A methionine on a β-strand, with a tryptophan and a tyrosine on strands nearby, marks the site addressed here on a Secretin/TonB short N-terminal domain-containing protein from Planctomycetia. The sequence shown may be a single domain of that protein, and the binder is a 75-residue miniprotein. All structures are computed, and every gain, loss or retention of binding is a calculated verdict rather than a measurement.

Target sequence: MRTVPFAGLFGALLALAAAHHAPARAQAPKDAPKLVVKDTPAAEFTRTKALKVKVTAEFTEVKLGEILKEFAHLAEEKTDEPLMLAYGEGFPFAKKVTFKATNVTLEAALDALLKKAGGTLGYVVVSKDGDKYDGWVRLTATGERGVETPPPGAAEEAEAAARLGLAKKLIDAKKPASAKPVLEIVARTYPGTRAGAEAKALLEKLVKEMEKE

Starting binder sequence: DEYQRLLNRFLKAYADYKKAKAKSKKSKKAKKKFKKAKKELFQAFYDFQLFVLESGNSTEYFEKLDELETEAFSN

Here is the predicted structure of the unmutated complex.
């Protein structure tokens, strides 16, 4: 099932397949949802231990992939656990970069490295129970930063869409004050859904219109 | 050719890792050997992964990488 449509390319390109499936989640890369999804144990370890290791390193015209491999080694040296990496579609792992980090967290070094290597580069920590990439750092060429969680199920999408529809009807009925709390609930409760992202955008627009001053 | 060399290095590292893991509780020496084998496994994996990604165009290579990731790193 999963293995057939995603064999080969999906294996090395699970990050790419996840990127293809993550448009709804990646629709908020700059404004990643504030809702805290409970990390899996592997993702929690990556975010709170591995990425918090202090690193000092200097590279002159070294391939980005080799720099990241060295970061993984530095994290492993301090934590005794490998830091696993996946590379999203279009990530420039062969690009040579000159970069220096001095006694900063690996998270900060990674952010600075990716910013220097390209304006659209980022990474996420995978937090998906049962997924073989659970706890991995997935490097991206689409500017994502945060945590990659399971996509919402069809029932969750339908619930979010229904409540968004109610809010839209209230707006059409000239009742924006009544629509506002509905939009807040949808955005907060269903952050990974298409309707949740739309609710957030509508909420921001609605609040500005209500202020008018 | 380089593909086969890197694949063989990974496969050997994985076999060594499994053997060392099975023995890791028997002594401090065996536990140290296990940690060394684990480190070699991840080195071999990172090198194979980067090679496959840089080669770019072989469905066979990506399918093999996916198979090995699943076998070695899924639970």
């Amino acid at each position: 099932m999963r293995t057939v449509p995603f064999a080969g390319l999906f294996g090395a390109l699970l990050a790419l397949a996840a990127a293809h499936h993550a448009p709804a989640r990646a629709q908020a890369p700059k404004d990643a949802p504030k809702l805290v999804v409970k990390d899996t144990p592997a993702a929690e370890f990556t975010r709170t231990k591995a990425l918090k290791v202090k690193v000092t390193a200097e590279f002159t015209e070294v391939k980005l992939g080799e720099i990241l491999k060295e970061f993984a080694h530095l994290a492993e040296e301090k934590t005794d656990e490998p830091l696993m990496l996946a590379y999203g579609e279009g990530f420039p792992f062969a690009k040579k970069v000159t970069f220096k980090a001095t006694n900063v967290t690996l998270e900060a070094a990674l952010d600075a490295l990716l910013k220097k290597a390209g304006g659209t580069l980022g990474y996420v920590v995978v937090s998906k129970d049962g997924d073989k990439y659970d706890g991995w750092v997935r490097l991206t060429a689409t500017g994502e930063r945060g945590v990659e969680t399971p996509p919402p199920g069809a029932a969750e999408e339908a619930e979010a869409a229904a409540r968004l529809g109610l809010a839209k009807k209230l707006i059409d009925a000239k009742k924006p004050a009544s629509a506002k709390p509905v939009l807040e609930i949808v955005a907060r409760t269903y952050p990974g859904t298409r309707a949740g992202a739309e609710a957030k955008a509508l909420l921001e627009k609605l609040v500005k219109e209500m202020e008018k001053e | 050719d380089e593909y086969q060399r890197l694949l063989n290095r990974f496969l050997k590292a994985y076999a060594d890792y499994k053997k060392a893991k099975a023995k890791s509780k028997k002594s401090k020496k065996a536990k140290k050997k296990f940690k060394k084998a684990k480190k070699e496994l991840f080195q071999a994996f990172y090198d194979f992964q980067l090679f496959v990604l840089e080669s770019g165009n072989s469905t066979e290579y990506f399918e093999k990488l996916d198979e090995l990731e699943t076998e070695a790193f899924s639970n």

In the starting model, the binder's second helix lies across the target's Pro82, Met84, Tyr87 and Phe93, with salt bridges to Asp80, Glu81, Lys69 and Lys63 along the way. The third helix meets the target's Met84, Lys132, Tyr133 and Trp136. Each mutant carries one mutation in the binder and is compared with the template, the best design at that point.

The mutation p.Phe42Ile leaves predicted binding essentially unchanged. In the second helix, Phe42 rests against the target's Pro82 and Met84, and isoleucine reaches the same residues. This nonpolar patch appears not to require an aromatic partner. With no clear gain, the template keeps its phenylalanine.

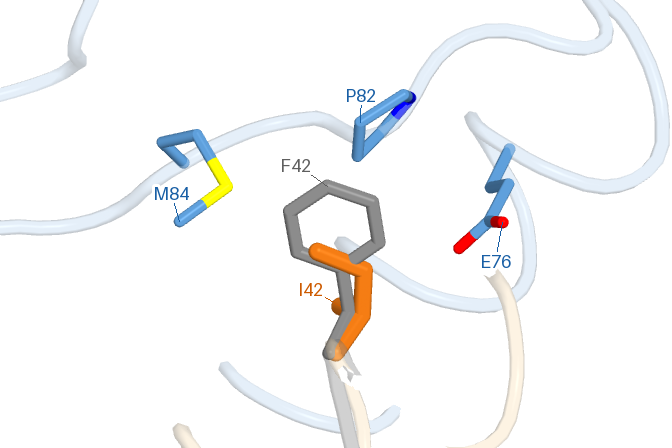
The site of p.Phe42Ile, with the old side chain in gray, the new one in orange, and the target's Glu76, Pro82 and Met84 in blue. Only one of the repeated predictions is pictured each time, with dashes for its possible hydrogen bonds; some don't hold up in repeat predictions, and the text doesn't count them.

With p.Phe62Tyr, the modelled interface is about as good as before. Position 62 lies in the third helix, and neither residue makes a persistent contact with the target. The added hydroxyl presumably has no partner there to gain from, and the mutation is not retained.

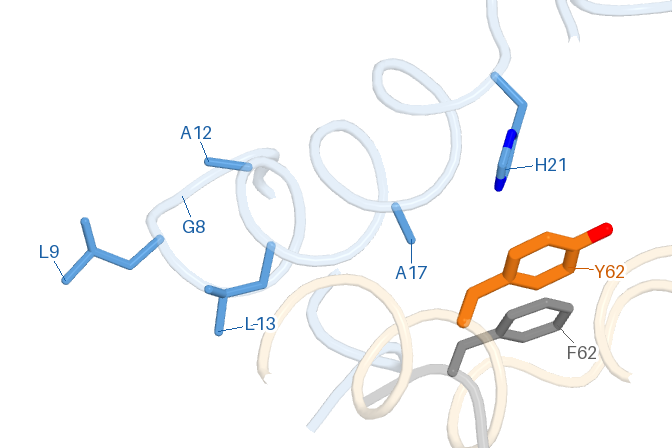
Close-up of p.Phe62Tyr, drawn with the target's Gly8, Leu9, Ala12, Leu13, Ala17 and His21.

The mutation p.Asp47Leu is predicted to weaken binding severely. Asp47, in the second helix, forms a salt bridge with the target's Lys69, whereas the mutant cannot be placed on the target with confidence. Leucine offers nothing to a lysine's positive charge, so loss of that pairing is the likely cause. The aspartate stays.

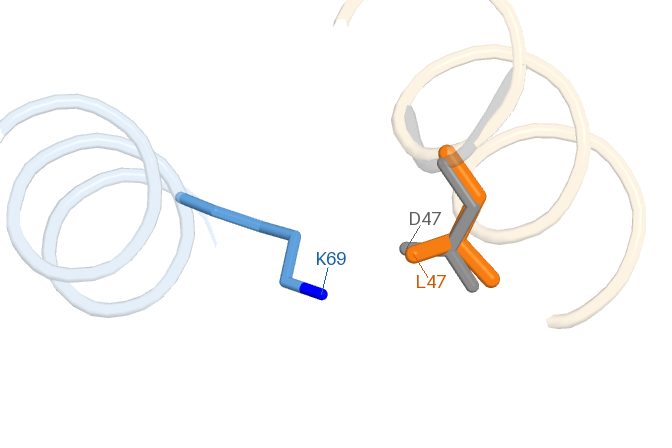
The p.Asp47Leu mutant laid onto the template's pose, beside the target's Lys69.

For p.Gln49Glu, predicted affinity falls steeply. Gln49 in the second helix hydrogen-bonds to the backbone of the target's Leu85 and leans on Tyr87; with glutamate, no reliable binding arrangement emerges. The two side chains are almost identical in shape, but an amide can donate a hydrogen bond and a carboxylate cannot. A lost donor, or the cost of burying a charge against the strand, could account for the result. Glutamine is kept.

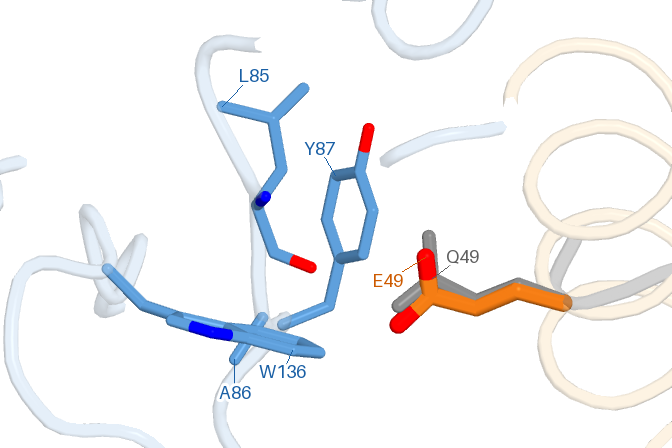
The p.Gln49Glu mutant superposed on the template's pose, with the target's Leu85, Ala86, Tyr87 and Trp136.

The p.Phe45Leu mutant is roughly level with the template by the score. Phe45, in the second helix, sits against the target's Met84 and Trp136, while leucine only grazes Met84, and the binder shifts position. The binder's Glu69 loses its hydrogen bond and packing with the target's Tyr133, and its Thr70 no longer hydrogen-bonds to the target's Lys132. In exchange, salt bridges form from binder Lys39 to target Glu77 and from binder Glu69 to target Lys132. These gains may offset the losses, and the template is unchanged.

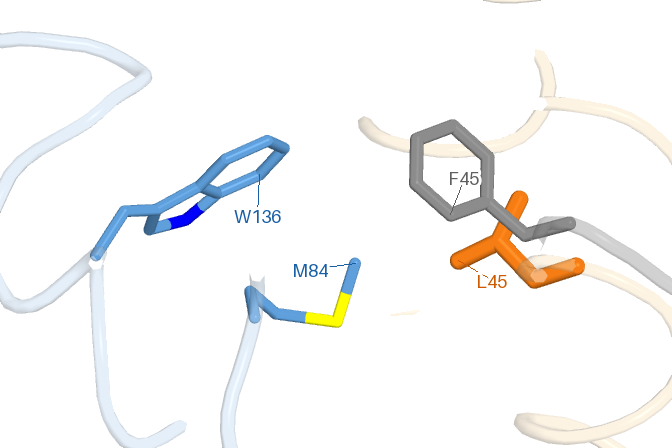
Close-up of p.Phe45Leu with the target's Met84 and Trp136.

Introducing p.Phe73Arg makes the modelled interface deteriorate sharply. Phe73, in the third helix, covers the same target residues as Phe45, namely Met84 and Trp136. The arginine mutant has no dependable pose, so its contacts cannot be described. A charged group is probably a poor substitute for a ring on this hydrophobic surface, particularly with the target's Lys132 nearby. Phe73 remains.

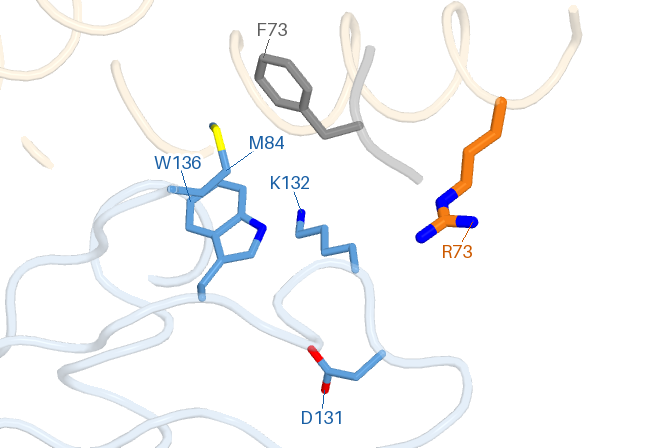
The p.Phe73Arg mutant laid onto the template's pose, with the target's Met84, Asp131, Lys132 and Trp136.

The mutation p.Lys39Asp is predicted to diminish binding greatly. Lys39, in the second helix, makes only glancing contact with the target's Glu76, yet the aspartate mutant finds no convincing placement. So slight a contact does not explain the size of the effect. Charge may, since this part of the helix faces the target's Glu76, Glu77, Asp80 and Glu81, and electrostatic repulsion does not require touching. The mutation is discarded.

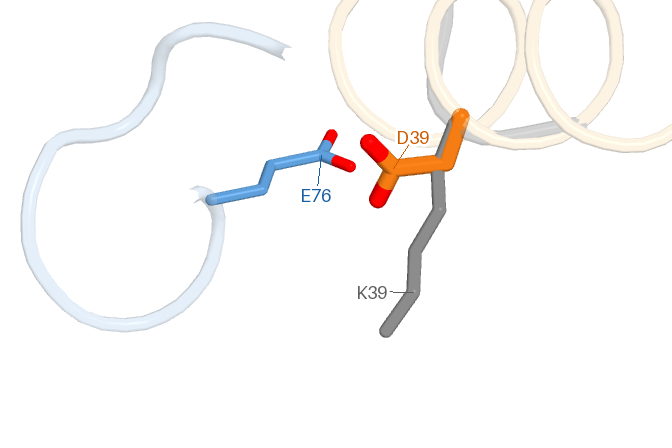
The p.Lys39Asp mutant placed in the template's pose, near the target's Glu76.

The p.Lys39Glu mutant is far inferior by the score. Again the light contact of lysine with the target's Glu76 gives way to a complex that cannot be modelled with confidence. Glutamate is longer than aspartate and more comfortable in a helix, so their shared result points to the negative charge more than to shape. Lys39 is kept.

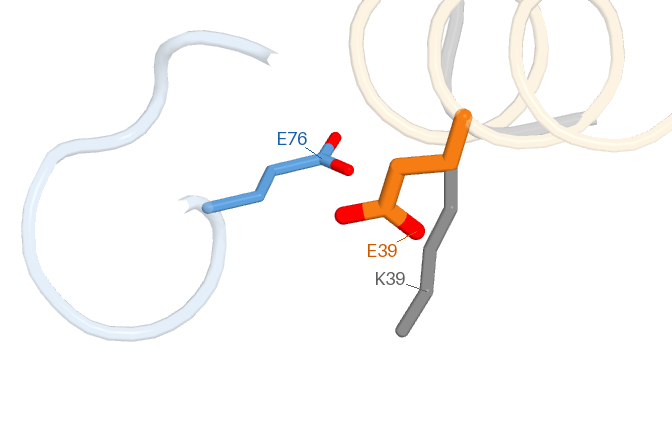
The p.Lys39Glu mutant overlaid on the template's pose, with the target's Glu76.

With p.Lys38Glu, predicted affinity falls by a wide margin. Lys38, the adjacent residue in the second helix, forms a salt bridge with the target's Glu81, and the mutant yields no trustworthy pose. The reversal would turn an attraction into a repulsion beside the loop bearing the target's Asp80 and Glu81. This fits the idea that an acidic patch governs this end of the site. The template retains its lysine.

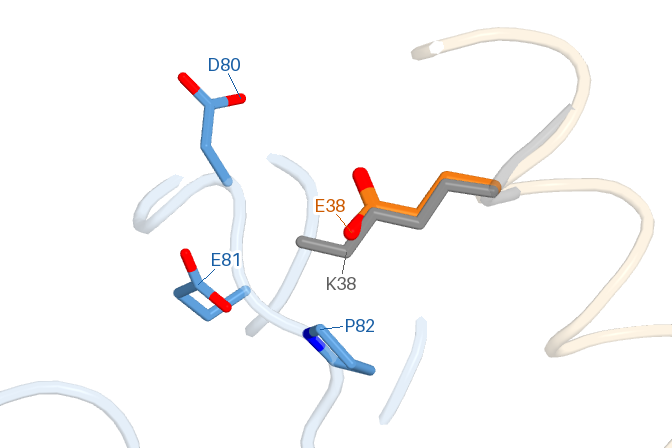
The p.Lys38Glu mutant laid onto the template's pose, with the target's Asp80, Glu81 and Pro82.

The mutation p.Phe42Val is predicted to strengthen binding. Valine lies against the target's Pro82 and Met84, just as phenylalanine does, so the contacts do not explain the gain. A compact side chain may let the helix settle more comfortably on this patch. If so, the preference is a fine one, because isoleucine, only one carbon larger, brings no such benefit. The Val42 mutant becomes the template.

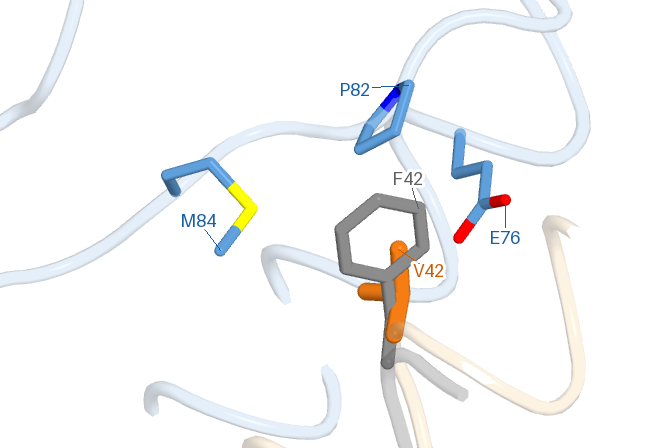
Close-up of p.Phe42Val with the target's Glu76, Pro82 and Met84.

On this template, p.Leu50Ala has little effect on predicted affinity. Leu50, in the second helix, contacts the target's Gly65 and Tyr87, whereas alanine contacts Phe93 instead. Elsewhere, the binder's Glu54 comes close to the like-charged Glu66 of the target, and the binder's Glu69 stops packing against the target's Trp136. The bulk of leucine thus seems dispensable, perhaps because alanine still finds a nonpolar partner. Leucine is nonetheless retained.

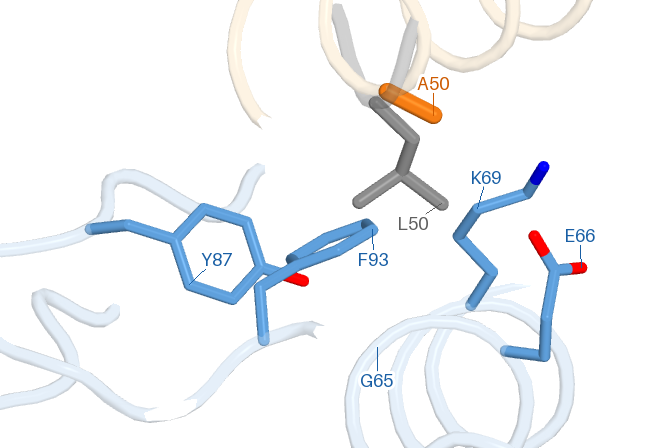
Close-up of p.Leu50Ala with the target's Gly65, Glu66, Lys69, Tyr87 and Phe93.

The p.Leu53Val mutant is inferior by the score. Leu53, a turn further along the second helix, spans the target's Tyr87 and Phe93. Valine keeps only Phe93, and the binder moves on the target. The shorter side chain probably cannot reach both rings, so the trimming that helps at position 42 does not transfer here. Leu53 stays.

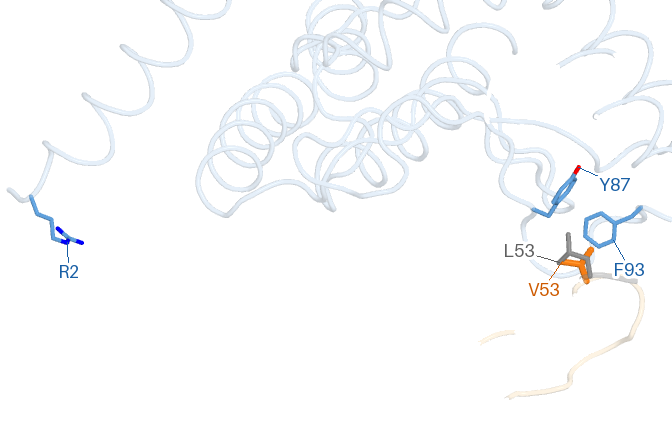
Close-up of p.Leu53Val with the target's Arg2, Tyr87 and Phe93.

The mutation p.Leu50Thr is predicted to weaken binding. Leucine's contacts with the target's Gly65 and Tyr87 disappear, and threonine merely brushes Glu66 and Lys69. The binder's Glu69 also loses its packing on the target's Trp136, but that happens with alanine too and cannot by itself explain the difference. Since alanine is tolerated, the problem is more likely threonine's hydroxyl or branched shape than its small size, and it finds no replacement contact with the target's Phe93. The template is unchanged.

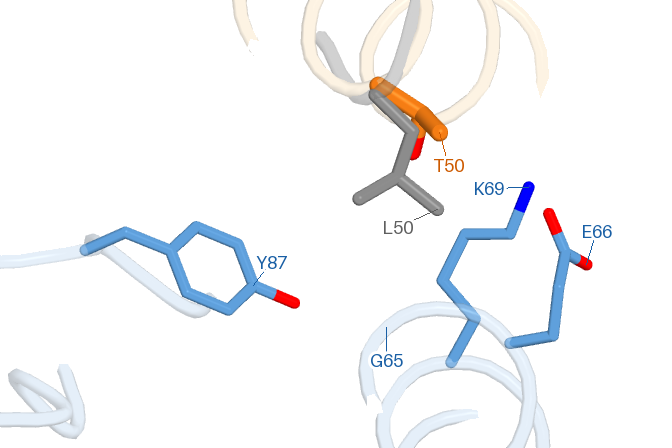
Close-up of p.Leu50Thr with the target's Gly65, Glu66, Lys69 and Tyr87.

With p.Lys38Arg, predicted affinity rises. In the template, Lys38 pairs with the target's Glu81 and rests on Pro82. Arginine preserves both interactions and adds a hydrogen bond to the backbone of the target's Asp80, while the binder's Lys35 now packs against that aspartate. The guanidinium group keeps the positive charge and spreads it over several hydrogen-bond donors, which plausibly suits a loop offering both carboxylates and backbone carbonyls. Arg38 joins Val42 in the template.

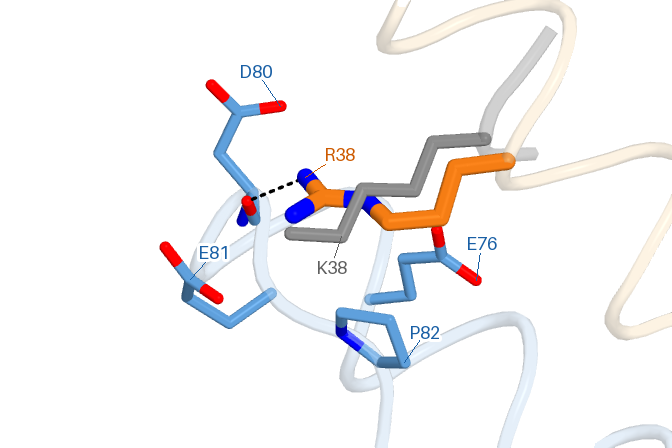
Close-up of p.Lys38Arg with the target's Glu76, Asp80, Glu81 and Pro82.

The mutation p.Tyr46Leu is predicted to boost binding. Tyr46, in the middle of the second helix, contacts the target's Lys69, Ala72, Met84 and Leu85 and hydrogen-bonds to the backbone of Leu83. Leucine keeps only the contact with Lys69, but the binder's Leu50 gains packing against the target's Lys69 and Phe93. One reading is that the large ring holds the helix slightly away, and that removing it lets a neighbor fit better. A residue with many contacts is not necessarily the best one for its position. Leu46 is carried forward.

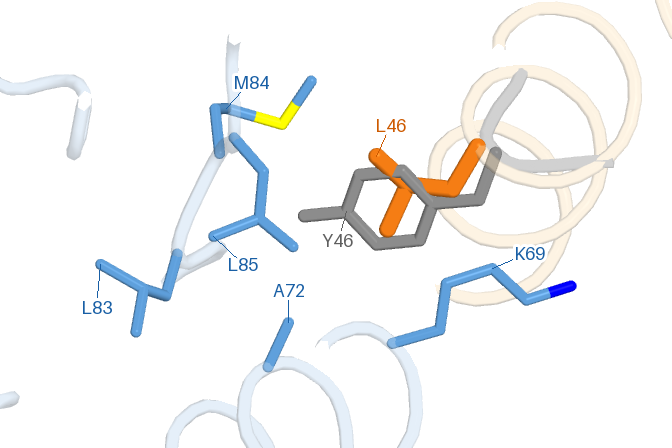
Close-up of p.Tyr46Leu with the target's Lys69, Ala72, Leu83, Met84 and Leu85.

For p.Phe45Ser, the modelled interface deteriorates drastically. Phe45 still covers the target's Met84 and Trp136 in this template, and the serine mutant cannot be positioned reliably. Leucine is tolerated here in the starting design, which suggests that the position needs hydrophobic bulk more than a ring as such. Small, polar serine would leave that surface uncovered. Phenylalanine is kept.

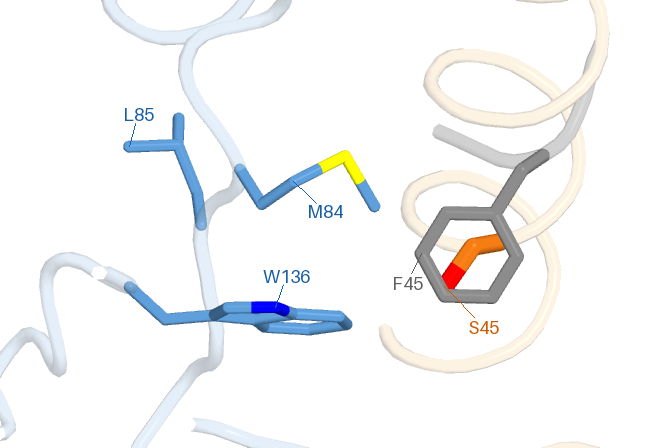
The p.Phe45Ser mutant laid onto the template's pose, with the target's Met84, Leu85 and Trp136.

The mutation p.Glu54Gly leaves predicted binding about where it was. Glu54, toward the end of the second helix, forms a salt bridge with the target's Lys63 and lies against Phe93, whereas glycine scarcely reaches Phe93. The binder's Arg38 also loses its salt bridge with the target's Glu81. Meanwhile, binder Gln43 gains a hydrogen bond to the backbone of target Lys69, binder Asp47 packs against that lysine, and binder Glu69 packs against target Lys132. These adjustments may compensate for the losses, and the mutation is not adopted.

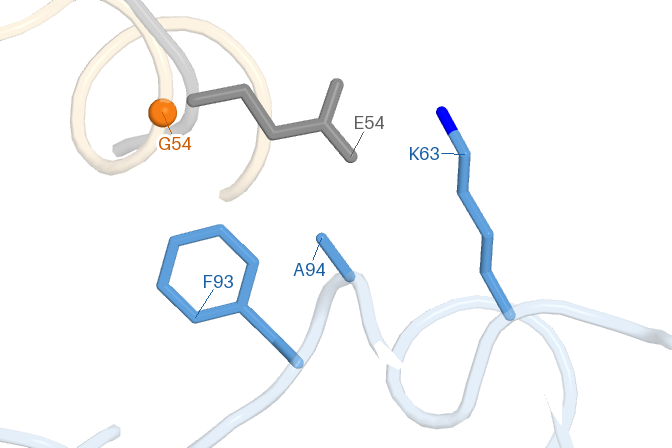
Close-up of p.Glu54Gly with the target's Lys63, Phe93 and Ala94.

The best design overall combines p.Lys38Arg, p.Phe42Val and p.Tyr46Leu. It is far superior to the starting binder by the score, and its interface is predicted with confidence. In this model, the binder's Arg38 also pairs with the target's Glu76, and its Lys39 with the target's Glu77.

Final binder sequence: DEYQRLLNRFLKAYADYKKAKAKSKKSKKAKKKFKKARKELVQAFLDFQLFVLESGNSTEYFEKLDELETEAFSN

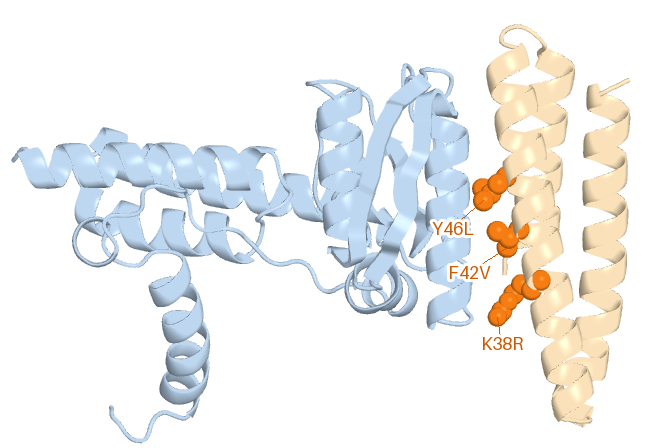
The whole final complex, with the target in pale blue, the binder in pale orange, and the side chains that differ from the start as orange spheres.

The predictions favor a binder that covers the target's hydrophobic center and matches the charges around it. Binder positions 45 and 73 call for large nonpolar side chains over the target's Met84 and Trp136, with phenylalanine serving at both and leucine tolerated at 45. Position 53 favors the reach of leucine across the target's Tyr87 and Phe93. Smaller aliphatic residues do better than the original rings at 42 and 46, specifically valine and leucine, and position 50 accepts leucine or alanine.

Among the binder's polar positions, the models favor positive charge at 38 and 39, facing the target's acidic patch, with arginine preferred at 38. They also favor aspartate at 47 opposite the target's Lys69, and a neutral glutamine at 49 against the backbone of the target's Leu85. The salt bridge from position 54 appears dispensable, while the polar contacts from binder Asp66, Glu69 and Thr70 to target Lys132 and Tyr133 are not tested directly. The changes to avoid, on these predictions, are acidic residues at 38, 39 or 49, leucine at 47, serine at 45, arginine at 73, threonine at 50 and valine at 53.